# Side-chain edits in a minibinder against a CheW-like domain protein

The target was a bacterial protein containing a CheW-like domain, and the sequence used may represent only one domain. The binder was a 65-residue miniprotein with three helices.

Target sequence: MTNLDQIKELAARLEKALHLSSPAIGIEFSSVIESRLEPYPASMPEESLDGRTGKVSAGCVFWMRATTSSFTTDPSDHRNCSVGSLTHGIVNFDEVASNGDISELLSSGWVTAEMVPLIPVISEKPASINYGPLHEALFLPDVVLIRINGRQLMVLNDAVADLQIEGKPQCHIIAMAKEYGKVAASVGCALSRSRTGMSANEMTCAIPIERLERVVEELESTSKVDSGVAKYAAQDARRFL

Starting binder sequence: SPDGDATTEKGMSDFLDAIKEAQAFVRTLKDLTQAEKDAALEQFLADNDSPLLRHIARMLFDKYK

A model of the two together, with the target as the first chain:
């Protein structure tokens, strides 16, 4: 049904149109265990919270790995981040309240008790969540995720009339894309930056797969305008030397 | 919940059920025009008597429509 060769082509066009410094990634929420992809290798954060061990990680860590390899995760791989687990449909609202990291986030005021229940969630608990560079096209993603800076956000904002710009937490934009059909960008999560080394200037944007082709077409048109203006601006600036 | 574990109160359970139902409603708005979304909200509110559910549905709609 969906053409993997088309996804590979769109990945190349997307990366070129925005001049992405890292590959676009694909994310798939699946009701089955994926045997064709390599499992995410077990890892434990050096600074384990509350004694968690084994393959305990978080979605934002997977986004970074997904720039260079395709892999599959199961729900237990995501337990290092309660908010990520909630928005990915891995735990429900009752379950997230018992996790130690959500209590710390609430007591600090980074999130509020009113915000947590309103976080968009993947509607069906996945058996697996699959990640990989979009250009490898080894599976049919639900959501495309890109890392962007402010200039690239400006181009996206011009190209996508209904772009939503989001604050906290960040990972919820994936559920917004999959469940609500939104193209959404987020300014980033302090925890995500600490885990991944993403700079303060980096943001993420989620694109639902059903909108990818149209978004790429609009970005290509907008990017030509942006490049033309940048050339003129550089020439114009010389007049003031 | 009546399960002998004191983790849930009826008030919390009703709140979480309302959130789940309101989120399900907002998912139905995918691919609708803004006029269609506005009409769907009016119908949803007309179909549901619960003040809690109405309040939460309005909040989610305003935030994520």
């Amino acid at each position: 049904m969906t053409n993997l060769d088309q996804i590979k082509e769109l990945a190349a066009r997307l990366e070129k149109a925005l001049h992405l410094s890292s590959p676009a990634i694909g994310i798939e929420f699946s009701s089955v265990i994926e045997s064709r992809l390599e499992p995410y290798p077990a890892s434990m954060p050096e600074e384990s919270l509350d004694g968690r061990t084994g393959k305990v990680s978080a979605g934002c860590v997977f986004w970074m790995r997904a720039t260079t390899s395709s892999f599959t995760t199961d729900p237990s791989d995501h337990r290092n981040c309660s908010v990520g687990s909630l928005t990915h449909g891995i735990v429900n609202f009752d379950e997230v309240a018992s996790n130690g990291d959500i209590s710390e986030l609430l007591s600090s005021g980074w999130v509020t008790a009113e915000m947590v229940p309103l976080i968009p969630v993947i509607s069906e608990k996945p058996a697996s969540i699959n990640y990989g560079p979009l250009h490898e096209a080894l599976f049919l993603p639900d959501v495309v995720l890109i890392r962007i800076n402010g200039r690239q956000l400006m181009v996206l904002n011009d190209a996508v009339a209904d772009l939503q710009i989001e604050g906290k937490p960040q990972c919820h934009i994936i559920a917004m894309a999959k469940e609500y059909g939104k193209v959404a960008a987020s300014v980033g999560c302090a925890l995500s930056r600490s885990r991944t080394g993403m700079s303060a200037n980096e943001m993420t944007c989620a694109i639902p797969i059903e909108r990818l082709e149209r978004v790429v077409e609009e970005l290509e048109s907008t990017s030509k305008v942006d490049s033309g203006v940048a050339k003129y601006a550089a020439q114009d600036a010389r007049r003031f030397l | 919940s009546p399960d002998g574990d004191a983790t849930t109160e009826k008030g919390m359970s009703d709140f979480l059920d309302a959130i789940k139902e309101a989120q399900a409603f907002v998912r139905t708005l995918k691919d609708l025009t803004q006029a269609e979304k506005d009409a769907a909200l009016e119908q949803f509110l007309a179909d549901n008597d619960s003040p809690l559910l109405r309040h939460i549905a309005r909040m989610l709609f305003d935030k994520y429509k």

The site on the target had a largely hydrophobic surface, including Phe93, the stretch from Val116 to Val121, Met176 and Tyr180. It also held charged residues such as Asp94, Glu114, Glu166, Glu179, Lys182 and Glu210. The starting binder met it mainly through helices 1 and 3.

All structures and binding outcomes described here were computed, and none was measured experimentally. Each candidate was made from, and compared with, the working design, meaning the best design up to that point.

## 1. Arg27→Val

Arg27, in binder helix 1, lay against the target's Ser123, Glu179 and Tyr180 and formed a salt bridge with Glu179. With valine there, the candidate was predicted to bind worse. It had no reliable modelled placement, but a short, neutral side chain would presumably lose both reach and charge pairing.

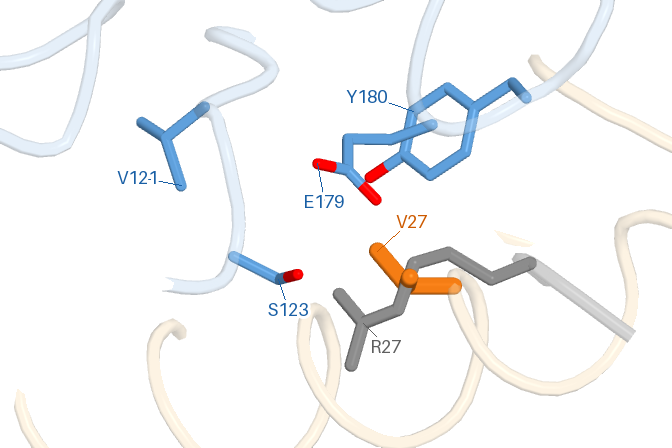
Arg27→Val, with the old side chain in gray, the new one in orange, and target Val121, Ser123, Glu179 and Tyr180 in blue. Each close-up shows one of several predicted models, with close polar atoms joined by dashes; the text counts only contacts that most of the models share.

## 2. Lys30→Met

Methionine replaced Lys30 of helix 1, which touched target Tyr180 and Gly181, hydrogen-bonded to the Lys178 backbone and paired with Glu210. The modelled interface deteriorated, leaving the binder's position uncertain. Methionine has similar length but no charged amino group, so the polar interactions probably mattered.

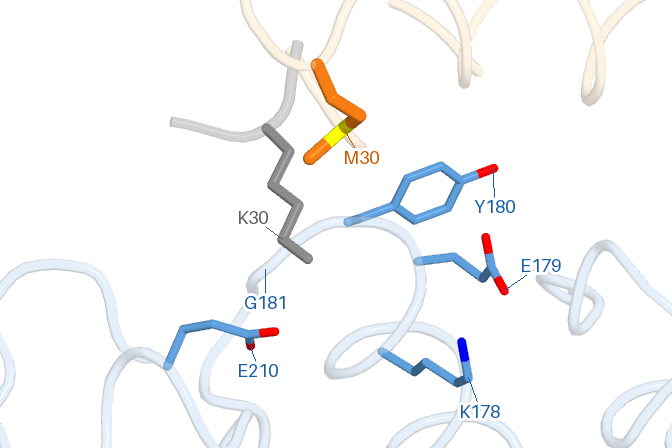
Lys30→Met beside target Lys178, Tyr180, Gly181 and Glu210.

## 3. Arg27→Glu

This edit reversed the charge of binder Arg27, the salt-bridge partner of target Glu179. The candidate was predicted to bind worse, and its contacts could not be assigned reliably. Repulsion between the carboxylates was a plausible contributor.

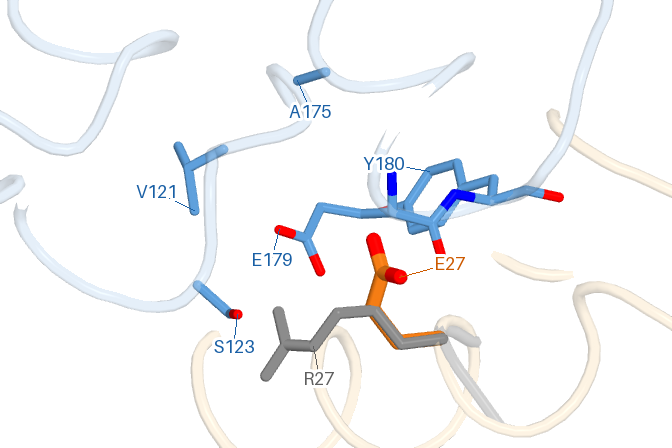
Arg27→Glu, overlaid on the earlier design's pose, near target Ser123, Glu179 and Tyr180.

## 4. Met59→Trp

Met59, in binder helix 3, rested against target Leu118. Changing it to tryptophan made the modelled interface deteriorate. No dependable arrangement emerged, though the rigid indole may have been too bulky for a space that suited flexible methionine.

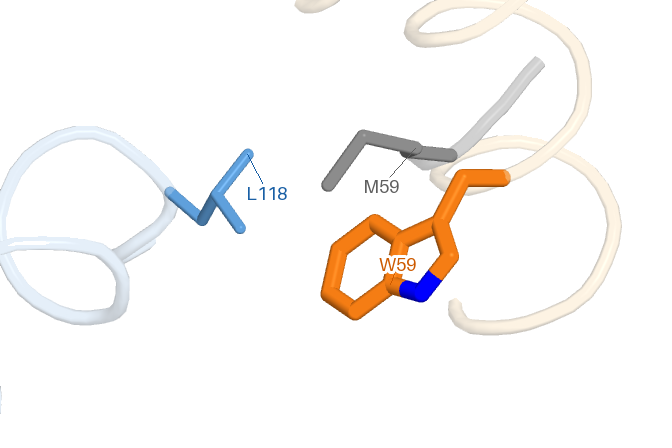
Met59→Trp beside target Leu118.

## 5. Tyr64→Arg

Arginine replaced Tyr64, which sat at the end of helix 3 against target Pro120, Met176 and Tyr180. Binding was predicted to be worse, with no trustworthy geometry. This largely nonpolar patch probably suited an aromatic ring better than a charged group.

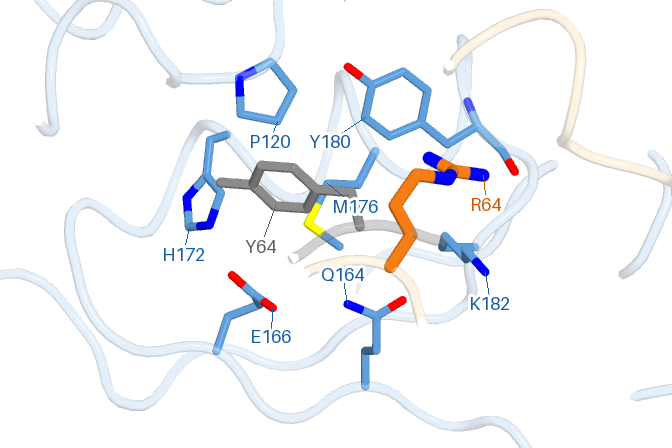
Tyr64→Arg, overlaid on the earlier design's pose, near target Pro120, Met176, Tyr180 and Lys182.

## 6. Lys63→Leu

Lys63 of helix 3, which only grazed target Gln164, became leucine. The modelled interface deteriorated, and the binder could not be placed with confidence. So faint an original contact did not explain the loss.

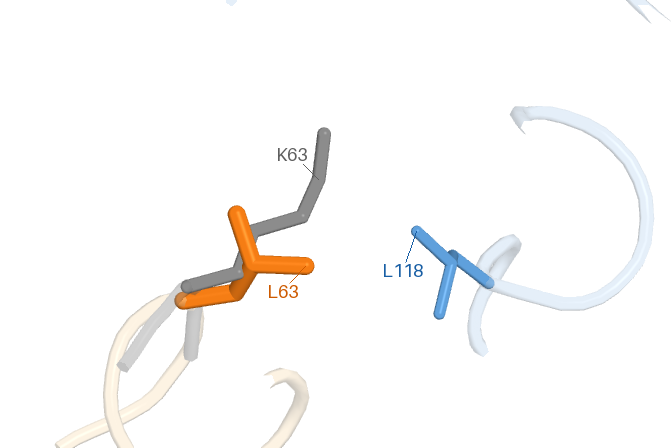
Lys63→Leu near target Leu118.

## 7. Arg27→Trp

Tryptophan took the place of binder Arg27 beside target Ser123, Glu179 and Tyr180. This candidate was predicted to bind worse. Its docking remained unresolved, but the result suggested that bulk could not substitute for a flexible, positive side chain.

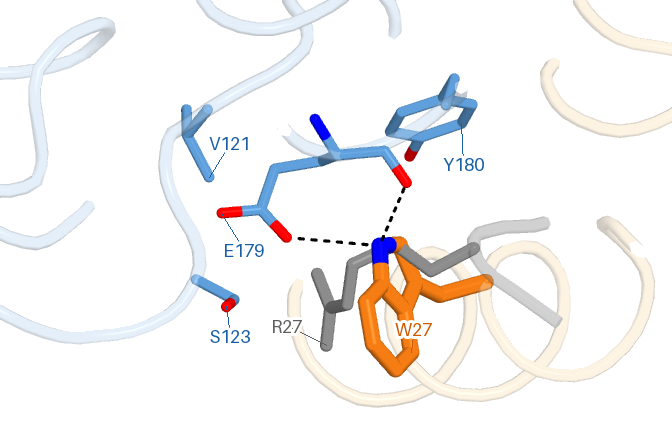
Arg27→Trp with target Val121, Ser123, Glu179 and Tyr180.

## 8. Asp3→Leu

Asp3, in the binder's N-terminal loop, had no persistent contact with the target. With leucine there, the candidate was predicted to bind far better and replaced the starting sequence as the working design.

Leu3 settled against target Ala113 and Glu114. Elsewhere, binder Met12, Phe15 and Ile56 gained contacts with target Ala97, Val116 and Pro117, respectively. A hydrophobic side chain probably anchored the loop, and removing a negative charge near Glu114 may also have helped.

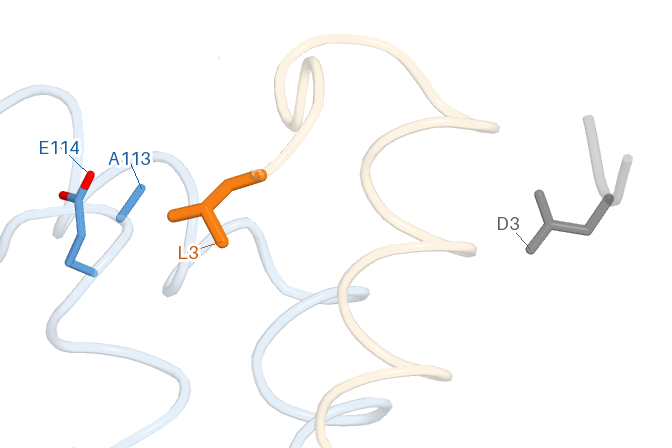
Asp3→Leu, with the old binder overlaid on the new pose, beside target Ala113 and Glu114.

## 9. Tyr64→Phe

Binder Tyr64 now touched target Leu118, Pro120, Met176 and Tyr180, hydrogen-bonded to the Leu118 backbone and made a backbone hydrogen bond with Lys182. When phenylalanine replaced it, removing the hydroxyl, the modelled interface improved, and the edit was carried forward.

Phe64 kept the Lys182 bond and the packing against Leu118, Met176 and Tyr180, but lost the Pro120 contact and the Leu118 hydrogen bond. Binder Phe15 and Leu60 gained contacts, while Met12 and Met59 lost some. Burying a hydroxyl strips it of water, a cost that its hydrogen bond may not have repaid.

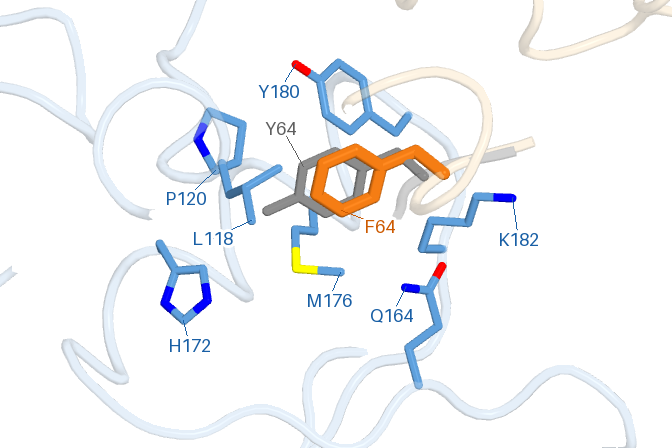
Tyr64→Phe among target Leu118, Pro120, Met176, Tyr180 and Lys182.

## 10. Ala6→Leu

Ala6, in the binder's N-terminal loop, lightly brushed target Leu106. The leucine candidate was predicted to bind better and became the working design. Leu6 only skimmed target Leu106 and Ala113, while binder Leu16 gained target Ala97 and binder Phe15 lost Ala113. These small shifts did not clearly account for the gain.

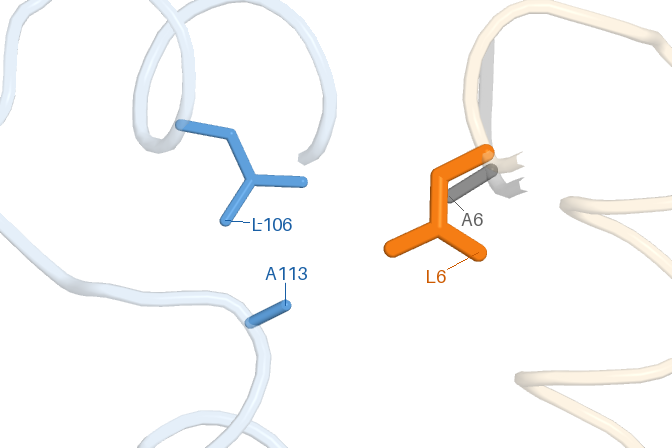
Ala6→Leu near target Leu106 and Ala113.

## 11. Lys63→Tyr

In the working design, Lys63 lay against target Leu118, made a backbone hydrogen bond with Gln164 and formed a salt bridge with Glu166. With tyrosine in its place, the modelled interface deteriorated.

Tyr63 kept the Leu118 and Gln164 interactions, touched Met176 and Glu166, and hydrogen-bonded to the latter. Binder Phe64 lost target Leu118, and binder Lys30 lost Gly181. The added packing apparently failed to offset these losses and the missing charge pair.

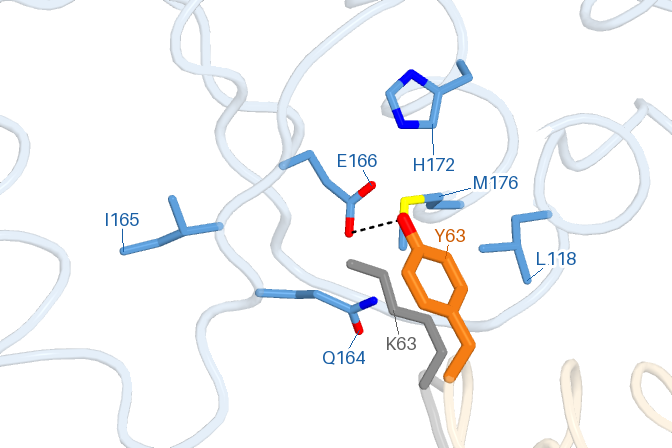
Lys63→Tyr with target Leu118, Gln164, Glu166 and Met176.

## 12. Phe64→Gln

Glutamine replaced binder Phe64, whose ring met target Leu118, Met176 and Tyr180. Binding was predicted to be far worse. Gln64 held no lasting contact, and the interface shifted elsewhere, with binder Gln23 losing its hydrogen bond to the target's Ile119 backbone. The nonpolar ring probably helped seat the whole binder.

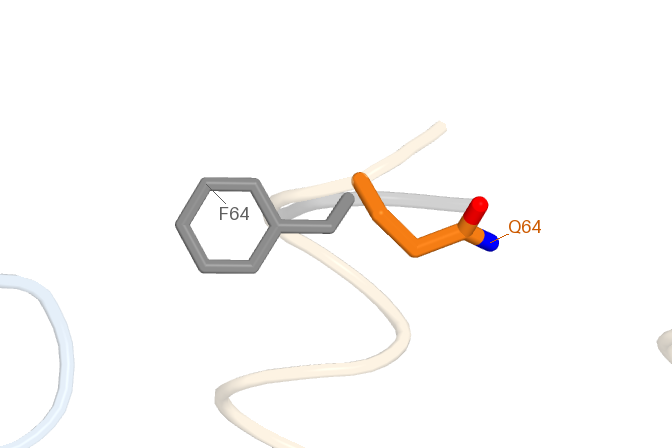
Phe64→Gln, with the old binder overlaid on the new pose and no target residue near enough to draw.

## 13. Ile19→Lys

Ile19 of helix 1 nestled against target Phe93, Val116 and Pro117. On its change to lysine, the modelled interface deteriorated sharply. Lys19 retained Pro117 and hydrogen-bonded to the Ile119 backbone but lost Phe93 and Val116, while binder Leu3 moved from target Ala113 and Glu114 to Pro117. The new bond probably could not compensate for putting a charge in a hydrophobic patch.

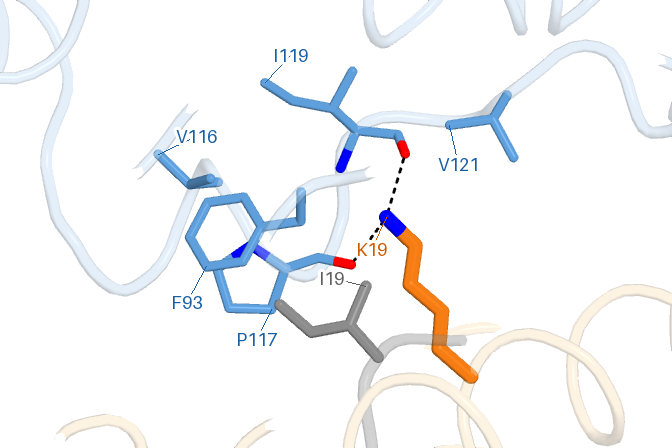
Ile19→Lys among target Phe93, Val116, Pro117 and Ile119.

## 14. Lys63→Ile

Binder Lys63, which engaged target Leu118, Gln164 and Glu166, became isoleucine. The candidate was predicted to bind far worse and had no reliable placement. Like leucine and tyrosine, isoleucine lacked a charge to pair with Glu166, and its branching near the backbone may also have strained the helix.

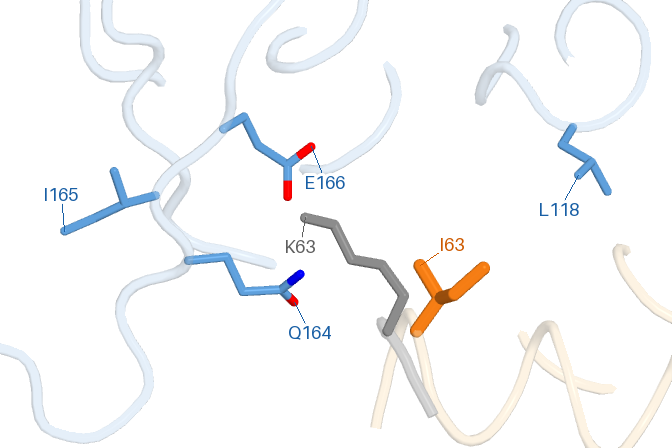
Lys63→Ile beside target Leu118, Gln164, Ile165 and Glu166.

## 15. Arg27→Tyr

Binder Arg27 still touched target Ser123, Glu179 and Tyr180, although the working design showed no salt bridge there. Tyrosine made the modelled interface deteriorate greatly.

Tyr27 kept those contacts and added a hydrogen bond to the target's Val121 backbone, but binder Leu16, Lys30 and Leu60 lost contact with target Ala97, Gly181 and Pro117, respectively. Together with the other replacements, this suggested that arginine's flexible reach and positive charge suited the position even without a formal salt bridge.

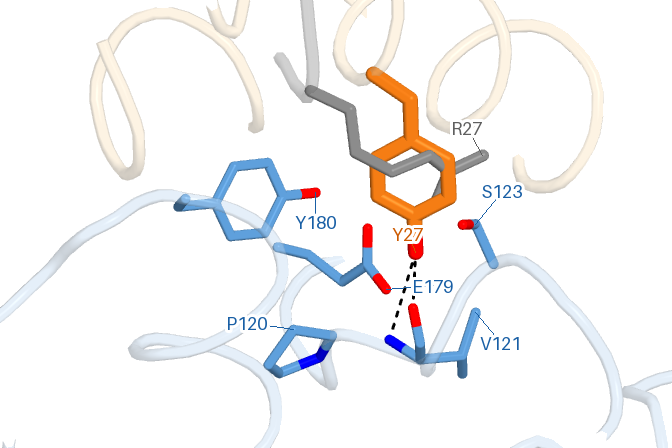
Arg27→Tyr with target Val121, Ser123, Glu179 and Tyr180.

## 16. Leu3→Trp

Tryptophan replaced binder Leu3, the loop residue lying against target Ala113 and Glu114. Predicted binding was about the same, so leucine stayed. Trp3 met the same residues, with small rearrangements at binder Phe15 and Met59, suggesting that this patch had little use for extra bulk.

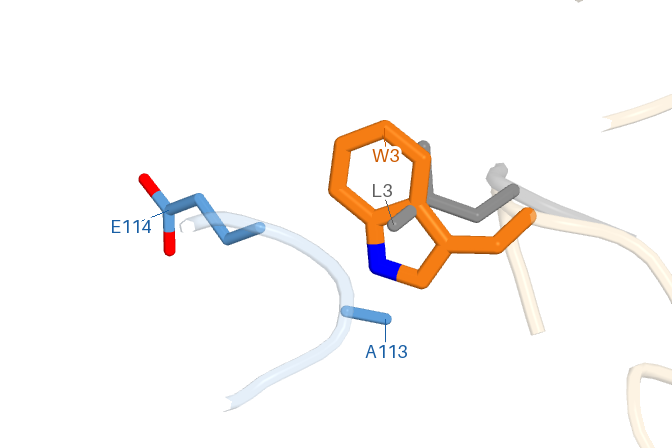
Leu3→Trp beside target Ala113 and Glu114.

## 17. Leu3→Phe

Binder Leu3, still against target Ala113 and Glu114, became phenylalanine. The modelled interface was essentially unchanged in quality, and the working design was retained. Phe3 preserved those contacts, and binder Phe15 also reached Ala113. Hydrophobic character seemed to matter more here than exact shape.

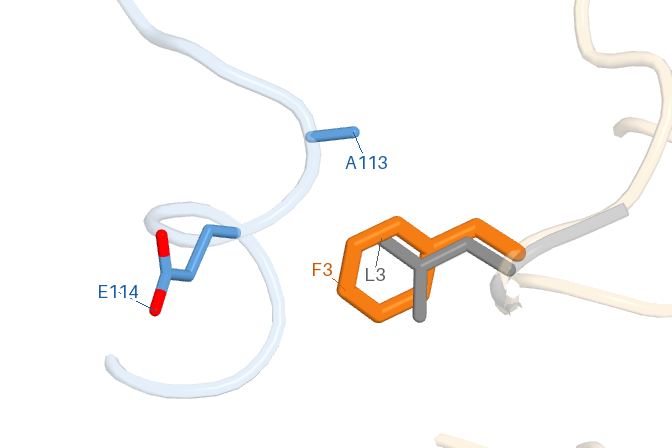
Leu3→Phe beside target Ala113 and Glu114.

## The resulting design and the target's preferences

The best design overall was candidate 10, which carried Asp3→Leu, Tyr64→Phe and Ala6→Leu and was predicted to bind far better than the start.

Final binder sequence: SPLGDLTTEKGMSDFLDAIKEAQAFVRTLKDLTQAEKDAALEQFLADNDSPLLRHIARMLFDKFK

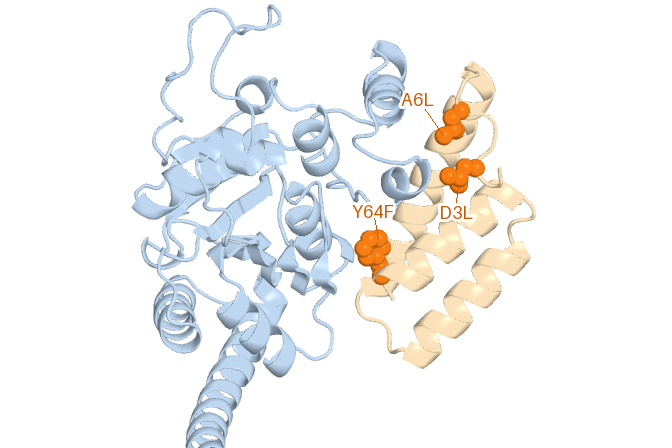
The final complex, with the target in pale blue, the binder in pale orange and side chains differing from the start as orange spheres.

The predictions favored hydrophobic binder side chains at the nonpolar parts of the site: Ile19 against target Phe93, Val116 and Pro117, and Phe64 against target Leu118, Met176 and Tyr180. In the binder's loop, leucine, phenylalanine and tryptophan served about equally at position 3, and leucine was preferred to alanine at position 6. Binder Phe15, Leu16, Gln23 and Leu60 also formed part of the interface but were never varied.

Near the target's acidic residues, the predictions favored long, positive binder side chains: Arg27 by Glu179, Lys30 by Glu210 and Lys63 by Glu166. They disfavored removing those charges, placing lysine at position 19, putting polar or charged groups at position 64, and enlarging Met59 to tryptophan. An added hydrogen bond did not rescue predicted binding when it came at the expense of existing packing or charge pairing.